Target, a thioredoxin domain-containing protein from Syntrophobacteraceae: MKKVRPLNVAGRKVGVVGLDELLEERGRELAQLPPEAARKEMLEALSRDNYIPAGVRDAYGEAFYRELLRFAGLPVPTDDQAEPTVVILGPGCAQCDNLERTVLEILNQEGLQAVVEHVRDPAAIGEMGIVAVPALMVGRRVLFAGRVPPKGQVRKLLLSALGPSGSHGDER

Starting design, an 82-residue minibinder: MKETEKKLIEQMIKVLEKYLKEGKIDEEDWFDVHSYLGETVEEGMSEELEKIVHEMFYLFSSGKATKEEVKKILRKLKKLLQ

Predicted starting complex, target first:
């Protein structure tokens, strides 16, 4: 019985049948195709195990292609419709752990959907261009670094980055 | 039974009953089945429900969703809710 795997499609987490098996069997081959050809092949193959309505085929194809790129170890384009990622950066200090708890509390209180990650490895932090910790990012945007603002300001920054407006309300 | 499994089963029943009544799949309701499925897989799904999901998806992906086959799936789903 083919596995069901959760996947982000058009900003929603959905279950897809048979993606892991497709990648294991044809992933290397598919990764060598041009992007549009790879998406088409994946949609055709997975439509045997999933009924994919016409109105959402493009969104499924984009999500499938992102998983193909991850399988192949290739750079994955940012998905503006994917659930946003909030990244806490810092080497496991008390301030960093407190920031993580504060972020989770704010997301829950404001009803915001986001993936929360904590990057602790100094080499990874440096590769992301962060030179002062603790730091907070949403997607590729640095909300602050080096000094943790009061919780009220952290809430304001998160709402600006994740809220319905979607615009940077950043300073300066 | 976990709350996520119950929600998935209820949405599957809704989609199939509407299909029997109207003769076509409501695409928004179908997408919601996938969404509940995604949540259910993350929390853990019984093997029995997983088999029914595969059956349902195959019938509609293959074009073999006759009234008789859909009614069989509905009976299995309703039994799980008891």
């Amino acid at each position: 019985m083919k596995k069901v795997r959760p996947l982000n499609v058009a900003g929603r987490k959905v279950g897809v049948v048979g993606l892991d098996e497709l990648l294991e069997e044809r992933g290397r081959e598919l990764a060598q195709l041009p992007p549009e050809a790879a998406r088409k092949e994946m949609l055709e193959a997975l439509s045997r195990d999933n009924y994919i309505p016409a109105g959402v085929r493009d969104a499924y194809g984009e999500a499938f292609y992102r998983e193909l790129l991850r399988f192949a170890g290739l750079p994955v384009p940012t998905d503006d419709q994917a659930e946003p990622t909030v990244v806490i950066l810092g080497p496991g200090c008390a301030q960093c752990d407190n920031l993580e708890r504060t972020v989770l509390e704010i997301l829950n209180q404001e009803g915001l959907q986001a993936v929360v990650e904590h990057v602790r490895d100094p080499a990874a932090i440096g590769e992301m261009g962060i030179v002062a910790v603790p730091a907070l990012m949403v997607g590729r945007r640095v909300l602050f670094a080096g000094r943790v603002p009061p919780k009220g300001q952290v809430r304001k920054l998160l709402l600006s980055a994740l809220g319905p407006s979607g615009s940077h309300g950043d300073e300066r | 039974m976990k709350e996520t499994e119950k929600k998935l089963i209820e949405q599957m029943i809704k989609v199939l009953e509407k299909y029997l009544k109207e003769g076509k799949i409501d695409e928004e309701d179908w997408f919601d089945v996938h969404s509940y499925l995604g949540e259910t897989v993350e929390e853990g799904m019984s093997e029995e429900l997983e088999k029914i999901v595969h059956e349902m998806f195959y019938l509609f992906s293959s074009g073999k969703a006759t009234k008789e086959e859909v009614k069989k799936i509905l009976r299995k789903l309703k039994k799980l809710l008891q």

The binder's second helix lies along the target strand that carries R12, K13, V14 and G15, and reaches the loop holding Y51 and P53. Its third helix meets the target's M1, V17 and R48. All structures and binding changes here are computed from modelled interfaces, and none is measured.

## Mutant 1: positions 31 and 57

Q: What happens when the binder takes F to Y at position 31 and F to L at position 57?

A: The pair is expected to hurt badly, and the start remains the working design. F31 rests against the target's R12, V14 and Y60. Tyrosine keeps those neighbors, adds V56 and hydrogen bonds to the backbone of V9. At 57, the ring packs against the target's V17, whereas leucine only grazes V17, D49 and Y51. Looser packing or a partly buried hydroxyl could be the cost, but the two cannot be separated.

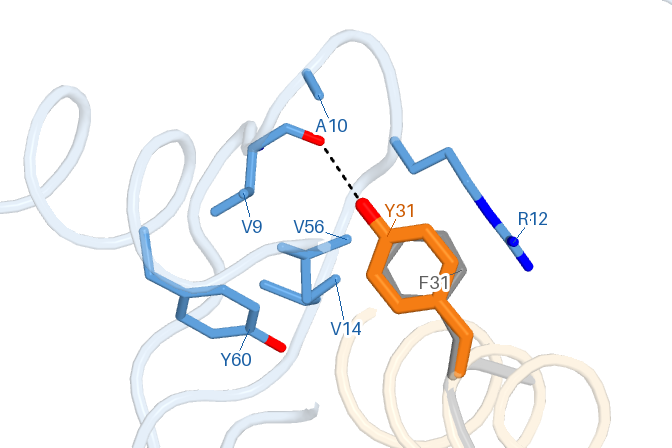
F to Y at position 31 near the target's V9, R12, V14 and Y60, with the old side chain gray, the new one orange and target residues blue. Only one of the repeated predictions is pictured each time, with dashes for its possible hydrogen bonds; the text goes by what most predictions agree on, which may be fewer bonds.

## Mutant 2: four acidic residues

Q: What if we combine E to I at position 27, D to E at 32, E to N at 42 and E to Q at 50?

A: This mutant is far inferior by the score and is dropped. It yields no reliable bound structure, so only the old contacts can guide us. Binder D32 and E42 form salt bridges with the target's R12 and K13, while E27 touches P53 and E50 touches M1. Neutralizing one bridge and lengthening the acid in the other may undermine the pairing with this basic strand.

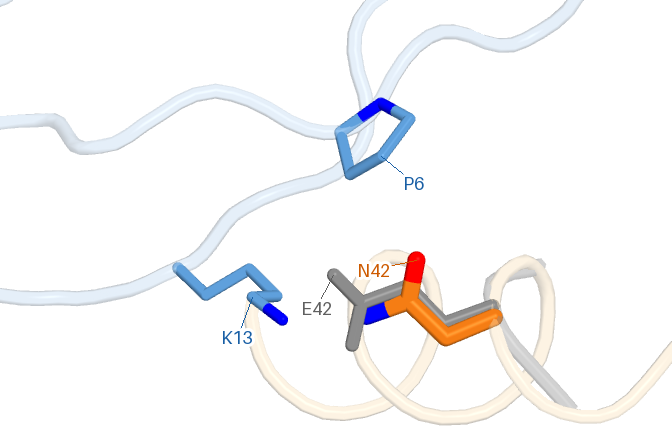
E to N at position 42, beside the target's P6 and K13.

## Mutant 3: position 6

Q: Does K to R at position 6 matter?

A: The predicted effect is negligible, so lysine stays. Neither side chain makes lasting contact with the target from this spot on the first helix, and both carry a positive charge.

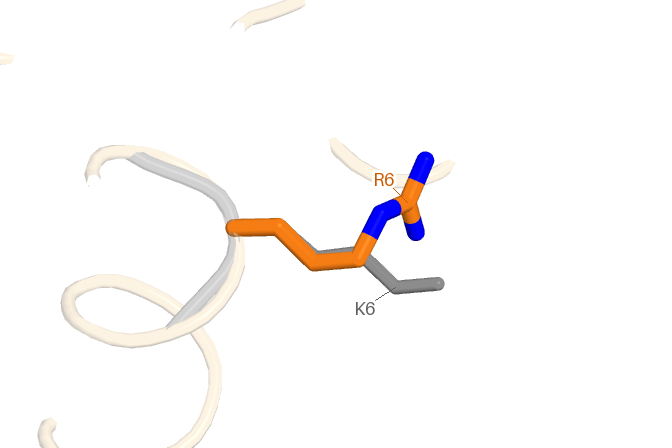
K to R at position 6, with no target residue near enough to draw.

## Mutant 4: positions 31 and 57 again

Q: How does F to Y at position 31 fare alongside F to K at position 57?

A: By the score it falls far below the working design, and no dependable placement emerges. Lysine puts a charge where a ring covers the target's nonpolar V17, a plausible penalty. Yet tyrosine also alters the ring lying against the target's V14 and Y60, so either may be responsible.

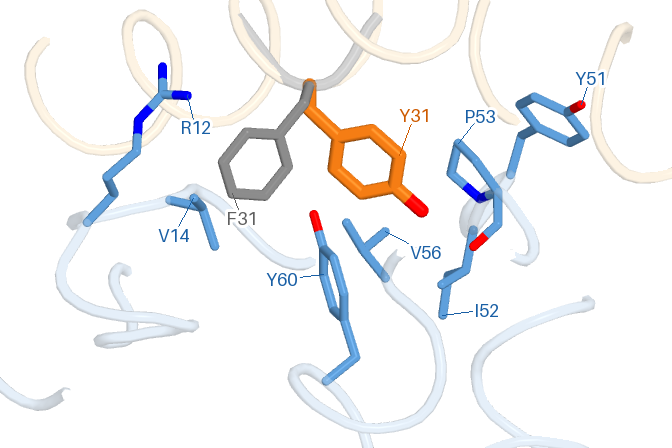
F to Y at position 31, laid onto the earlier pose near the target's R12, V14 and Y60.

## Mutant 5: positions 41 and 50

Q: What about V to L at position 41 with E to R at position 50?

A: Together they are expected to hurt severely, and neither is kept. Binder V41 fits against the target's V4 and P6, and E50 lies against M1. Leucine might crowd the first spot, or arginine might be repelled by the target's basic amino-terminal stretch. Without a trustworthy complex, both remain guesses.

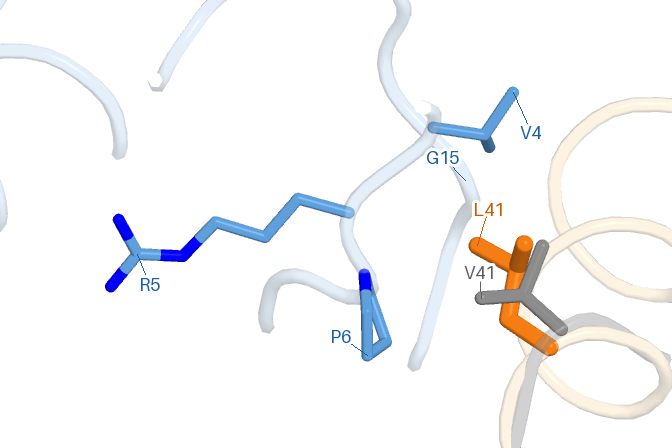
V to L at position 41, laid onto the earlier pose near the target's V4 and P6.

## Mutant 6: across two helices

Q: Suppose we make F to Y at position 31, E to L at 42, E to A at 47 and H to S at 54?

A: The result is much inferior by the score, has no settled binding mode and is set aside. Leucine cannot keep E42's salt bridge to the target's K13. Serine is probably too short to replace H54, which touches the target's M1 and V17 and hydrogen bonds to the K2 backbone. E47 only brushes M1. Tyrosine at 31 again comes with other substitutions, leaving its own effect unknown.

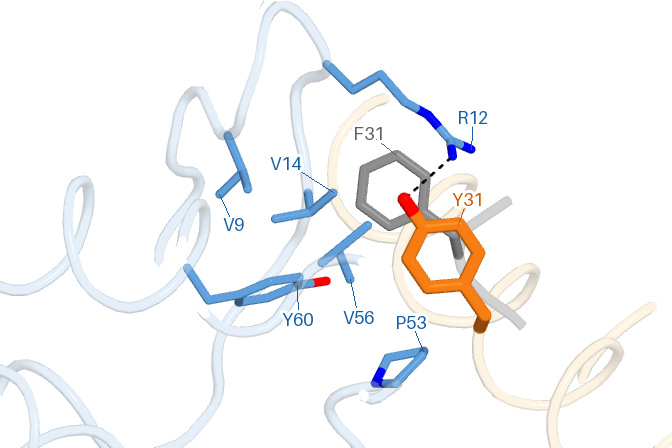
F to Y at position 31, among the target's V9, R12, V14 and Y60.

## Mutant 7: position 50

Q: What does E to A at position 50 do alone?

A: Predicted binding is essentially unchanged, and we keep glutamate. Alanine retains only a glancing touch on the target's M1, so the fuller contact seems to contribute little. Losing this acid is therefore unlikely to explain mutants 2 and 5 by itself.

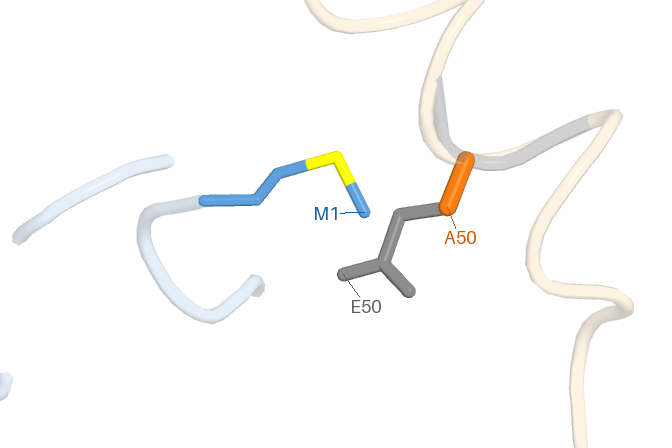
E to A at position 50, next to the target's M1.

## Mutant 8: position 4

Q: And T to F at position 4, in the first helix?

A: This substitution is expected to help, and the mutant becomes the working design. Neither residue steadily touches the target here. Elsewhere, binder E39 gains packing and a salt bridge with the target's K13. The ring may shift how the helices sit, but its contacts do not explain the gain.

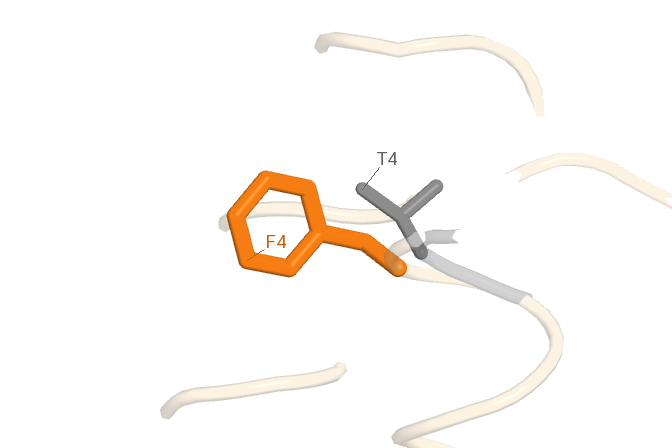
T to F at position 4, with no target residue close enough to show.

## Mutant 9: positions 38, 50, 54 and 57

Q: What follows from G to F at position 38, E to S at 50, H to E at 54 and F to H at 57?

A: The set is expected to hurt greatly and is discarded, with no credible complex to inspect. Binder G38 sits just over the target's P6, K13, V14 and G15, where a ring probably has no room. The other substitutions alter residues covering the target's M1 and V17, so crowding is only one candidate.

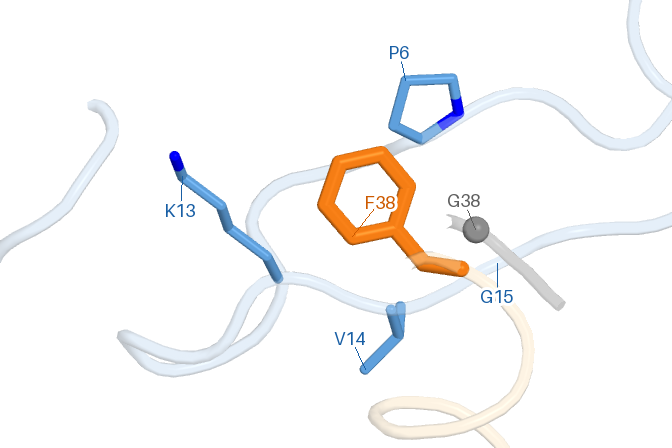
G to F at position 38, facing the target's P6, K13, V14 and G15.

## Mutant 10: position 31

Q: How does the binder respond to F to L at position 31?

A: The two are about level by the score, and phenylalanine stays. Leucine trades the target's R12, V14 and Y60 for P53 and V56, while binder S35 switches its hydrogen bond from the K13 backbone to R12. Apparently another nonpolar side chain can find comparable packing here without a ring.

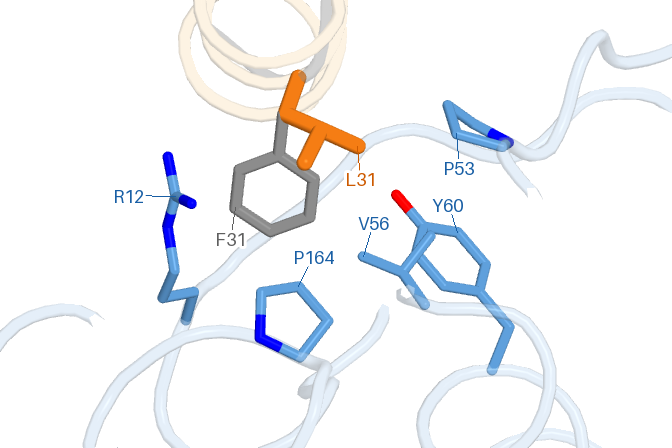
F to L at position 31, near the target's R12, P53, V56 and Y60.

## Mutant 11: positions 27 and 34

Q: What comes of E to A at position 27 with H to D at position 34?

A: The mutant is superior by the score, and both substitutions enter the working design. Alanine still touches the target's P53. Aspartate keeps histidine's contact with V14 and the backbone-to-backbone hydrogen bond with G15. It gives up N50 and a second bond to G15, but gains a hydrogen bond to the target's Y60. A carboxylate suits a tyrosine hydroxyl, which may account for the gain, though neither substitution is tested alone.

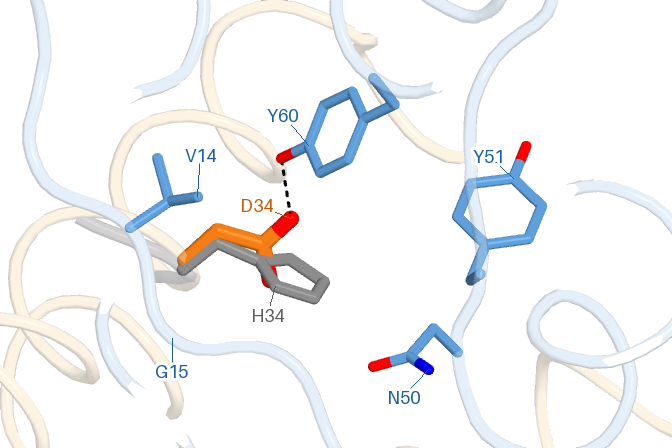
H to D at position 34, with the target's V14, G15, N50 and Y60.

## Mutant 12: all three helices

Q: Where do E to Y at position 3, A to D at 27, E to L at 43 and Y to M at 58 take us?

A: They are expected to help, and all four carry forward. Positions 3, 43 and 58 previously have no stable target contact. Now Y3 hydrogen bonds to the target's E117 and packs against it and V119, L43 leans on R140, and M58 grazes R48 and D49. D27 keeps P53 and adds hydrogen bonds to the target's Y51 and the A54 backbone. Binder E39 and E42 also gain bonds to T85 and R140, though some packing on P6 and Y51 disappears. The broader footprint probably matters, but no single substitution can claim the credit.

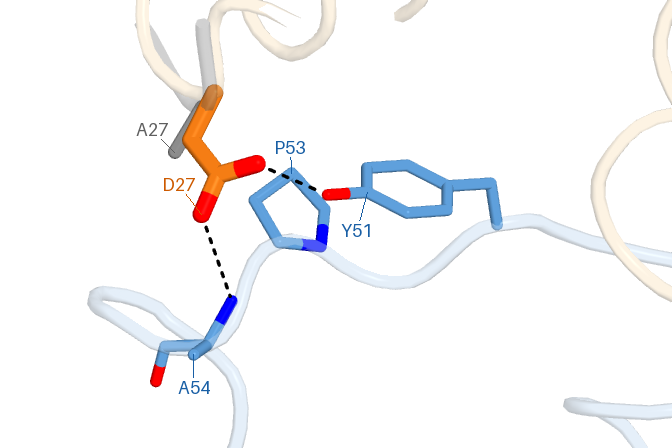
A to D at position 27, beside the target's Y51, P53 and A54.

## Mutant 13: positions 35, 37, 39 and 61

Q: What if we try S to Q at position 35, L to Q at 37, E to L at 39 and S to N at 61?

A: This combination proves far inferior by the score, lacks a convincing placement and is left behind. Binder S35 and S61 hydrogen bond to the target's backbone at K13 and R48, where longer side chains may not fit. Glutamine at 37 makes a contact with the target's V4 polar, and leucine at 39 cannot bond to K13 or T85. Any of these could contribute.

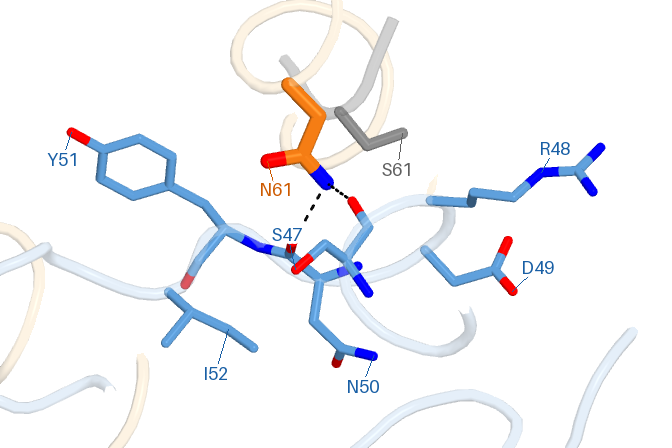
S to N at position 61, near the target's R48, D49 and N50.

## Mutant 14: positions 25, 37, 41 and 42

Q: How about I to A at position 25, L to Y at 37, V to T at 41 and E to K at 42?

A: These are expected to hurt considerably, so the working design stands. No firm complex is predicted. Lysine replaces the acid paired with the target's K13 and lies near R140, which suggests repulsion. Alanine also offers less surface to the target's Y51, while positions 37 and 41 bring hydroxyls toward its nonpolar V4.

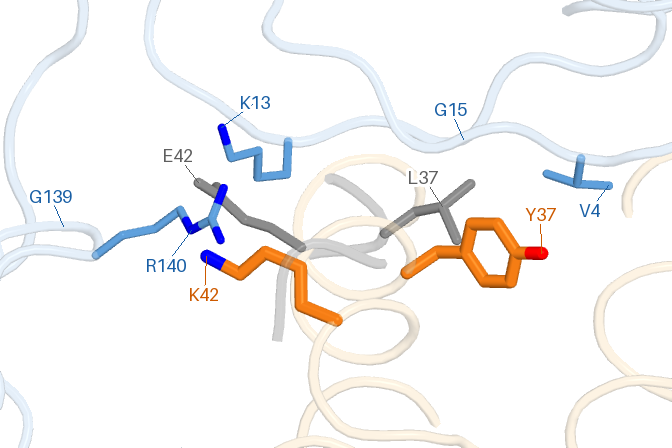
E to K at position 42 and L to Y at position 37, near the target's V4, K13, G15 and R140.

## Mutant 15: position 61

Q: What is the effect of S to I at position 61?

A: It is inferior by the score, and serine stays. Isoleucine still touches the target's R48, D49 and N50 and adds Y51, but has no hydroxyl for the R48 backbone. Binder D27 also loses its bond to the target's A54. The added packing apparently fails to repay the lost hydrogen bonds.

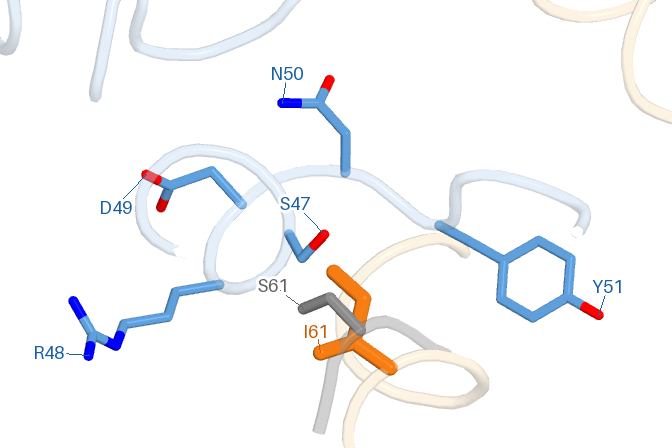
S to I at position 61, against the target's R48, D49, N50 and Y51.

## What this target wants

Mutant 12 is the best design overall, far superior to the start by the score, with a confidently modelled interface.

Its sequence: MKYFEKKLIEQMIKVLEKYLKEGKIDDEDWFDVDSYLGETVELGMSEELEKIVHEMFMLFSSGKATKEEVKKILRKLKKLLQ

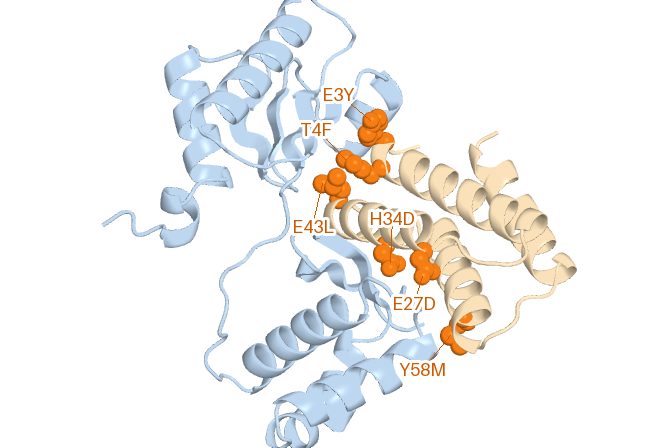
The final complex, with the target pale blue, the binder pale orange and side chains that differ from the start as orange spheres.

The predictions favor a second helix lying close along the target's R12 to G15 strand, with acids at binder positions 32, 39 and 42 facing R12 and K13, serine at 35 and glycine at 38. They favor aspartates at 27 and 34, bonding to the target's Y51 and Y60, and serine at 61 for the R48 backbone.

Nonpolar packing comes from binder I25 and W30 on the target's Y51, phenylalanine or leucine at 31, L37 and V41 on V4, and F57 on V17, while H54 covers M1. At the edge, Y3 and F4 end up against the target's E117, and L43 against R140. Positions 6 and 50 tolerate arginine and alanine, respectively.

The predictions argue against isoleucine at 61. More tentatively, because these substitutions come only in groups, they discourage bulk at 38, tyrosine at 31, removing the acids facing K13, and polar replacements at 37, 41 and 57.